# Shaping a minibinder against an acyltransferase

The target is an acyltransferase, or possibly one domain of it: MKVHGPTELSASTHLGRNVNFNGLRVNGTGTLRIGDNFHSGEDCLIVTQNHRYHGEALPYDANYDLLPVTVGDNVWFGSRVTVLGGVTIGEGAIVQAASCVVKDVPAGAIVGGHPASQFSERDMAHYERLKSEDRFH

The starting design is a minibinder of 76 residues: DIKKLRKDYKEILKNYKGKVSPFVLKSDKIIILETVVDGDEDLTDLFEDLKKLANKYGIDIIVFFASKKDMEKYLQ

Predicted starting complex, target first:
């Protein structure tokens, strides 16, 4: 794990190999899993819990709903990416800078916006070739 | 058992001289400040040791990783 900008991780964070953070904050104690060769830009946020708003107080009660996040291998986040709890981001996905991910991202998808939606995809033959040859940055 | 927790944390600090701040907040969370002296060091073992500590005592922790320069900004 390498860190090149302010990074805040929870004890429920599980990292693969060759993970690189230019700045990422985990908010919550829900499980976060990040695969191999992950790279983040600056000022990223991953949310792994919500206040319980269905409970006994307004605007929410003293409880939290834990909302795990899974990030596959070879994923790249641009700067200022936000990921909301309970999503799975497939291997090889690219999340454009300043995006807010609110739902699952397919493997190899390139997504952007708020809410993030797919606007492109990797050449999967090229991706699989590089992966099979262990060509990781 | 906070006394045992502090002892175990001190052992972790001995293994990571010059990289881990001794600053720890007493709560249901532990904030660990780190000074990165030479930049591109691998922090995997440190993070795993801190997670083992959290698991041993059934506590939630937050581990901060930042350069000395950035840490000084956060402490102001």
């Amino acid at each position: 794990m390498k860190v090149h900008g302010p990074t805040e991780l929870s004890a429920s964070t599980h990292l693969g190999r060759n993970v690189n953070f230019n700045g990422l904050r985990v908010n919550g104690t829900g499980t976060l899993r990040i695969g191999d060769n992950f790279h983040s830009g600056e000022d990223c946020l991953i949310v792994t819990q919500n206040h319980r708003y269905h409970g006994e107080a307004l605007p929410y009660d003293a409880n939290y709903d834990l909302l795990p996040v899974t990030v596959g291998d070879n994923v790249w986040f641009g700067s200022r990416v936000t990921v909301l709890g309970g999503v799975t981001i497939g291997e090889g996905a690219i999340v454009q800078a300043a995006s807010c991910v609110v739902k699952d991202v397919p493997a190899g998808a390139i997504v952007g916006g708020h809410p993030a939606s797919q606007f492109s995809e990797r050449d999967m033959a090229h991706y699989e070739r590089l992966k099979s040859e262990d060509r990781f940055h | 058992d906070i006394k045992k927790l502090r002892k175990d944390y001190k052992e972790i600090l001995k293994n990571y001289k010059g990289k881990v701040s001794p600053f720890v907040l007493k709560s249901d969370k532990i904030i660990i400040l780190e000074t990165v002296v030479d930049g591109d060091e691998d922090l995997t073992d440190l993070f795993e040791d801190l997670k083992k500590l959290a698991n041993k005592y059934g506590i939630d922790i937050i581990v901060f990783f930042a350069s000395k320069k950035d840490m000084e900004k956060y402490l102001q």

The site lies mostly along the target's N-terminal stretch, from M1 to L15. The binder's third strand pairs with the backbone of target T7, L9 and A11, its second helix rests against a largely hydrophobic patch, and the loop before that helix holds target M1. All structures and effects on binding here are a computer model's plausible guesses, and none has been measured.

Each candidate makes one or more swaps in the working design, the best binder so far.

## The second helix and its surroundings

Is it a gain or a loss to swap R to K at position 6, S to V at position 21 and V to F at position 37? A predicted loss. Binder F37, in the second strand, reaches target V3, where valine has no steady contact. Positions 6 and 21 stay out of the interface, so the contacts leave the loss unexplained.

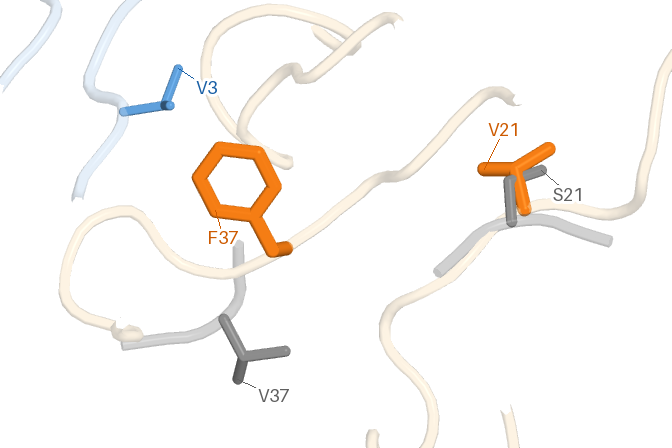
V to F at position 37 and S to V at position 21, with the old binder laid onto the new pose, old side chains gray, new ones orange and target V3 blue. In every panel, a dashed line is a polar contact in that particular model; a bond that most other predictions lack is treated as absent in the text.

Does K to Y at position 51 compromise binding? Yes, predicted binding is badly compromised. From the second helix, binder K51 lies against target A11 and hydrogen bonds to the T13 backbone. With tyrosine, the binder cannot be placed reliably. A stiff, bulky ring may be unable to stand in for lysine's flexible chain and amino tip.

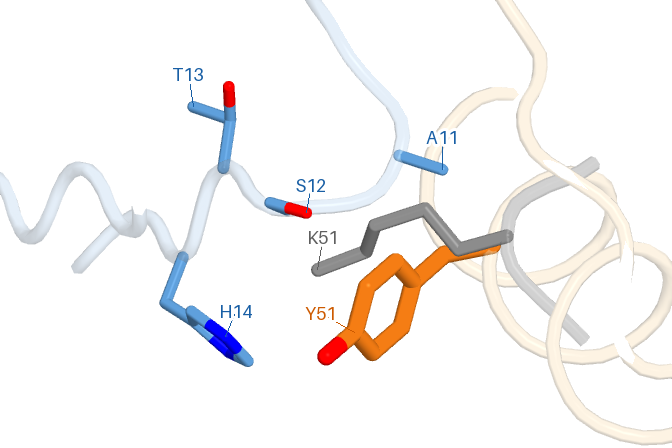
K to Y at position 51, with target A11, S12, T13 and H14.

## The loop and strand along the target's N-terminus

Is the binder worse after E to F at position 41, V to N at position 63 and D to V at position 70? No, it is predicted to bind about the same, and the swaps are not kept. The pose shifts: binder N63 touches target E8 in place of pairing with L9, and the backbone bond to target A11 passes from binder I61 to D60. Position 70 moves from target P6 to H4, while 41 stays peripheral. The changes may simply cancel.

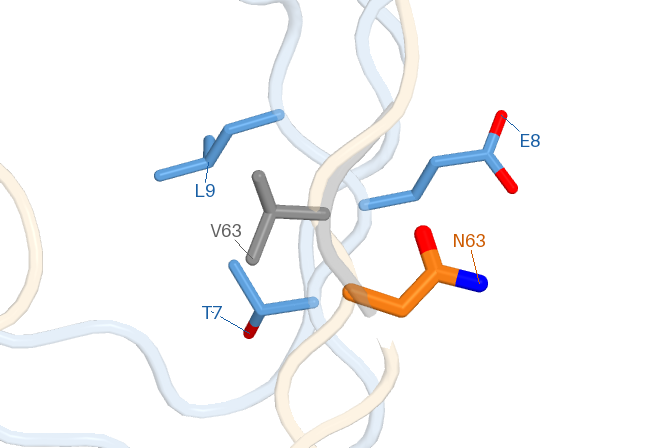
V to N at position 63, with target T7, E8 and L9.

Do E to I at position 41, D to S at position 42 and V to A at position 63 bring a gain or a loss? The model suggests a loss. Binder D42 hydrogen bonds to the backbone of target M1, which S42 and I41 only graze. Binder A63 keeps its pairing with target L9, though alanine favors strands less than valine does. Either the lost bond or a less stable strand could be responsible.

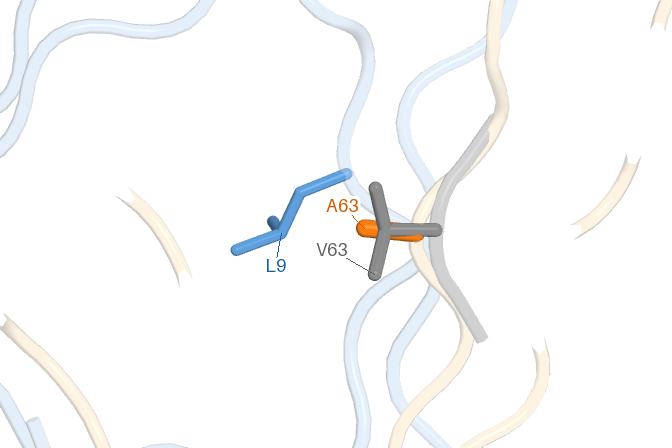
V to A at position 63, with target L9.

Is binding compromised by D to L at position 40, L to V at position 43 and I to L at position 62? Yes, according to the prediction. Binder L40 still touches target H4 but cannot make aspartate's hydrogen bond, and the shorter V43 stays bonded to target M1 but no longer reaches V3. Binder L62 adds contact with target S10, while I61 and F65 lose their packing against target A11 and L9. The fit seems looser overall.

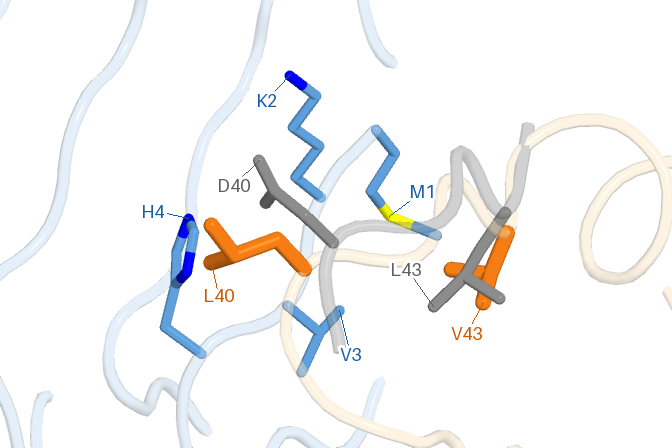
L to V at position 43 and D to L at position 40, with target M1, K2, V3 and H4.

Do A to F at position 54, F to R at position 64 and F to L at position 65 make a worse binder? Yes, it is expected to bind worse. Binder F54 settles against target A11, and R64 adds a salt bridge to target E8. However, L65 loses phenylalanine's contact with target L9, and that hydrophobic coverage may be worth more than the additions.

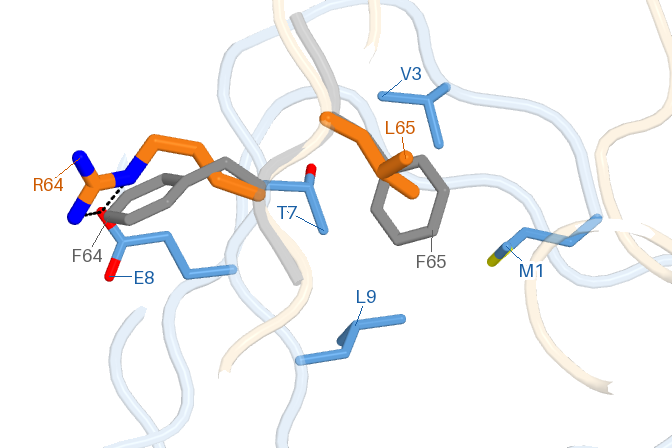
F to L at position 65 and F to R at position 64, with target M1, V3, T7, E8 and L9.

## Around target E8 and A11

What about D to E at position 42, K to G at position 51 and D to P at position 60: gain or loss? A large predicted loss, with no reliable placement of the binder. The original residues contact target M1, A11, T13 and T29. Glycine can destabilize a helix and proline restricts a loop, so blame is uncertain, but the result echoes the earlier removal of binder K51.

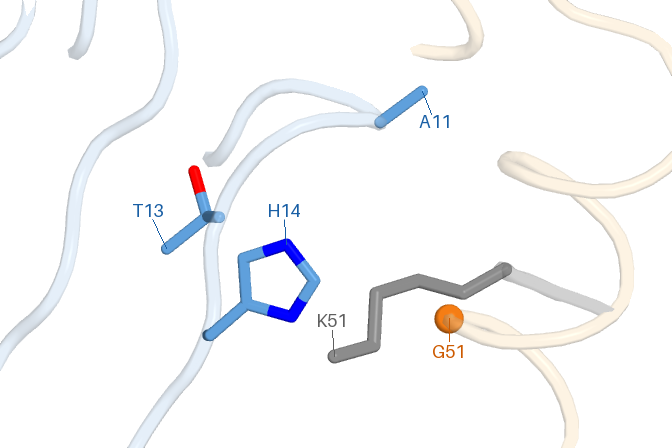
K to G at position 51, with target A11, T13 and H14.

Does I to K at position 61 compromise binding? It doesn't; it greatly strengthens predicted binding, and this candidate becomes the working design. Binder I61 pairs with target A11, whereas K61 forms a salt bridge with target E8.

The strand pairing also slips by one residue. Binder D60 takes over the backbone bond to target A11, and binder I62 replaces V63 opposite target L9. Lysine's long, positive side chain plausibly favors this register by reaching the glutamate, so the gain may reflect both the charge pair and the realignment.

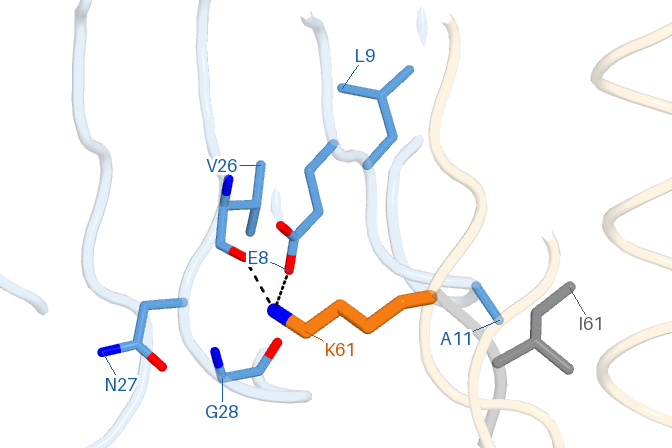
I to K at position 61, with target E8, L9, A11, V26, N27 and G28.

Is the binder worse than the working design after T to L at position 35, I to V at position 59 and D to S at position 60? No, it is predicted to bind better, and all three swaps carry forward. Binder S60 gives up aspartate's contacts with target A11 and T29, and neither L35 nor V59 steadily touches the target. Elsewhere, binder D40 gains a hydrogen bond to target H4, and binder Y74 bonds to target E8 and replaces D70 against target P6. The benefit may therefore be indirect.

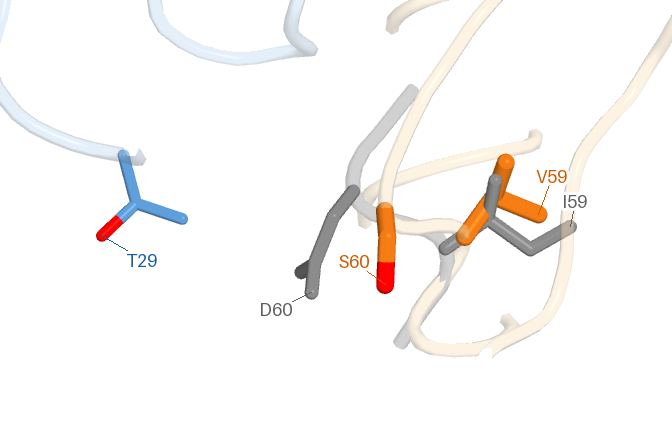
D to S at position 60 and I to V at position 59, with target T29.

## The rim of the interface

Is there a gain or a loss from D to M at position 1, D to E at position 8 and E to S at position 41? A loss, as modelled. Binder positions 1 and 8 have no steady target contact, and 41 only brushes target M1 and K2 either way. Binder S60 gains a backbone bond to target A11 while Y74 leaves target R25, which offers no clear explanation.

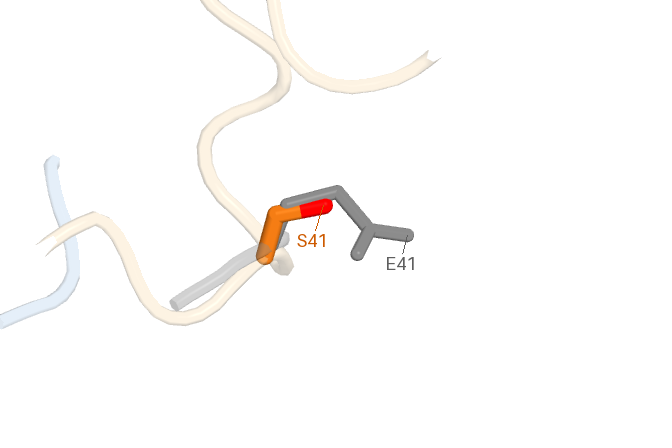
E to S at position 41, with no target residue close enough to draw.

Does binding suffer with D to E at position 8, V to K at position 37 and E to S at position 41? Yes, predicted binding suffers. The swapped residues' own contacts are unchanged. Binder G39 loses its backbone bond to target V3, and Y74 lets go of target P6 and E8 as D70 returns to P6. How the swaps cause this is unclear.

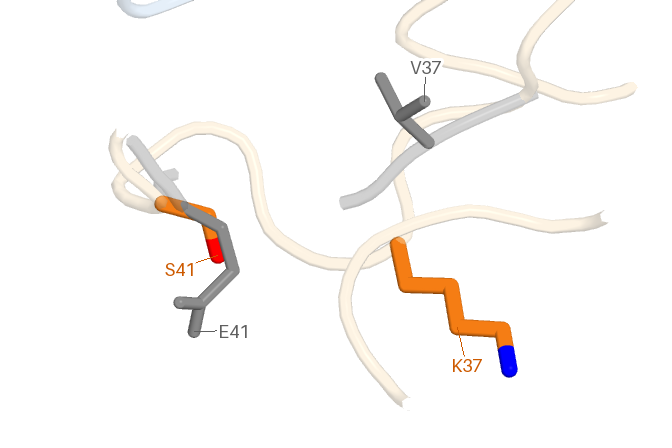
E to S at position 41 and V to K at position 37, with no target residue in drawing range.

Is the binder worse after D to N at position 38? Yes, it binds worse in the model. Neither side chain holds the target steadily, and the only contact lost is between binder Y74 and target R25. Removing a negative charge might alter the loop's shape or electrostatics, but that is conjecture.

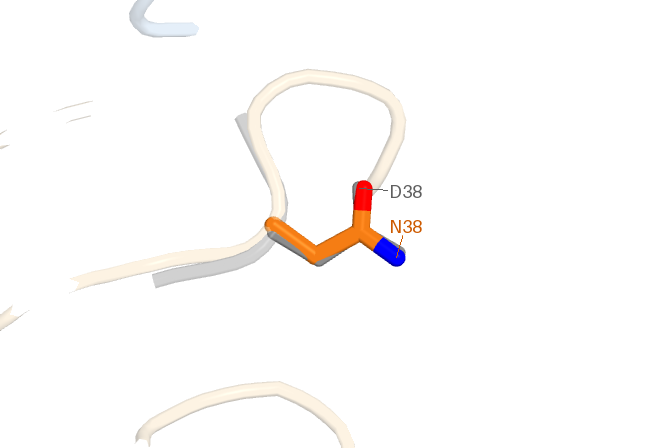
D to N at position 38, with no target residue near enough to show.

## The third strand and the loop beside target H4

Do G to S at position 39, K to M at position 61 and A to S at position 66 add up to a gain or a loss? A large computed loss. Methionine is long like lysine but uncharged: the salt bridge to target E8 vanishes, and the strand returns to its starting register, with binder M61 opposite target A11. Binder S39 also trades target V3 for H4, while S66 loses contact with H4 and binder D40 loses its bond there. Position 61 is a likely cause, though not an isolated one.

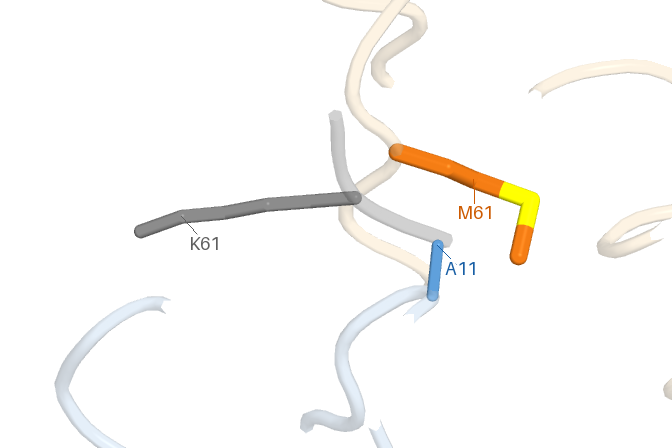
K to M at position 61, with target A11 and the old binder laid onto the new pose.

Do K to I at position 19, E to I at position 34 and E to S at position 41 compromise binding? They don't; predicted binding strengthens, and all three join the working design. Neither isoleucine steadily contacts the target, and S41, also present in two losing candidates, remains marginal. Binder D70 replaces Y74 against target P6, while G39 and D40 lose their respective bonds to target V3 and H4. These contacts do not explain the gain, though isoleucine at 34 might stabilize the binder's second strand.

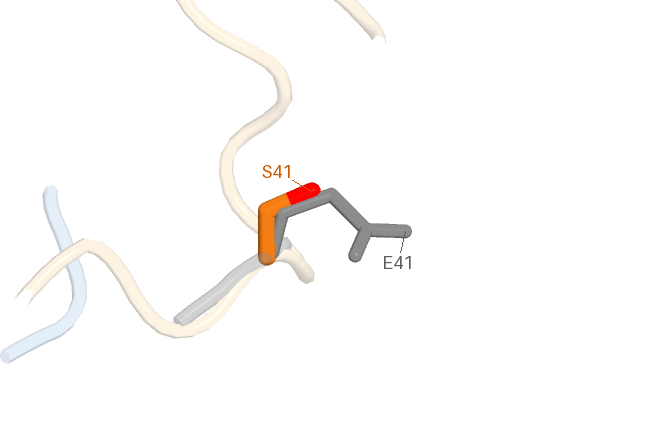
E to S at position 41, with no target residue close enough to appear.

Is the binder worse after A to V at position 54, V to R at position 63 and F to V at position 64? Yes, it is predicted to bind far worse. In the shifted register, binder F64 covers target M1 and V3. Valine keeps the backbone bond to target T7 but falls short of M1. Binder V54 gains contact with target A11 as K51 loses it, and R63 adds a salt bridge to target E8. That extra charge pair apparently cannot offset the disturbed packing.

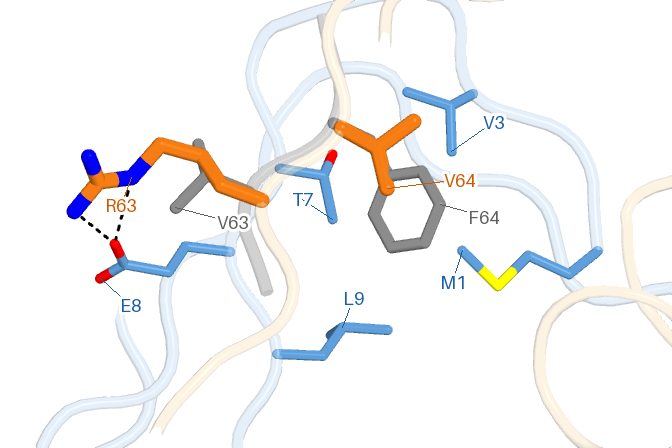
F to V at position 64 and V to R at position 63, with target M1, V3, T7, E8 and L9.

Is it a gain or a loss to swap D to P at position 28, G to S at position 39 and K to Q at position 61? The prediction is a large loss. Neutral Q61 cannot form the salt bridge to target E8, the strand slips back, and binder F64 leaves target M1. Binder S39 touches target H4 without glycine's backbone bond, and position 28 stays outside the interface. Both candidates that remove K61 also replace G39, so those effects cannot be separated.

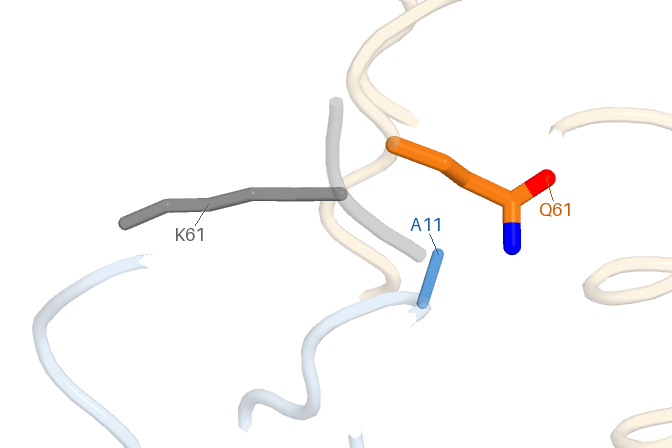
K to Q at position 61, with target A11 and the old binder laid onto the new pose.

## The interface as a whole

The best design overall is the last working design: DIKKLRKDYKEILKNYKGIVSPFVLKSDKIIILILVVDGDSDLTDLFEDLKKLANKYGVSKIVFFASKKDMEKYLQ

It carries I19, I34, L35, S41, V59, S60 and K61. Its interface is confidently modelled, and it is predicted to bind far better than the starting design.

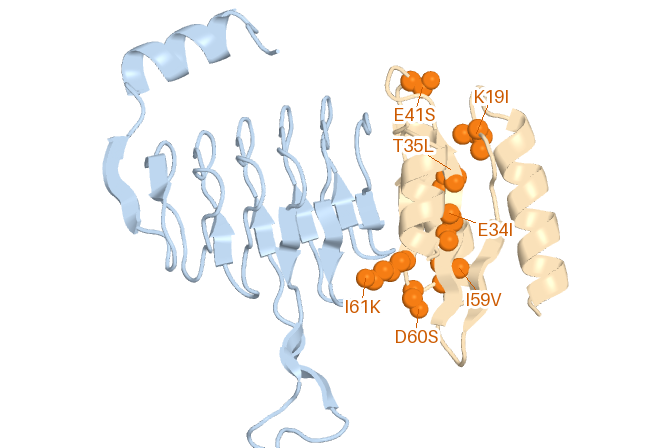
The final complex, with the target pale blue, the binder pale orange and side chains that differ from the start as orange spheres.

The predictions favor a binder strand that pairs with target L9 and T7 through positions 62 and 64, with lysine at 61 reaching target E8. Placement of that charge seems to matter, since arginine at 63 or 64 also reaches E8, yet both appear in losing candidates.

They also favor large hydrophobic side chains around target M1. Binder L43 and F64 cover it along with target V3, and binder F47, never swapped here, extends the cover to target L9, T13 and L15. Polar groups hold the target's backbone, with binder D42 and T44 at target M1 and a flexible K51 at target T13.

The clearest swap to avoid is tyrosine in place of binder K51. With less certainty, because the swaps come in groups, the predictions argue against neutral residues at 61, smaller side chains over the hydrophobic patch, and serine at 39 or 42. They also favor keeping aspartate at binder position 38, even though it makes no steady contact with the target.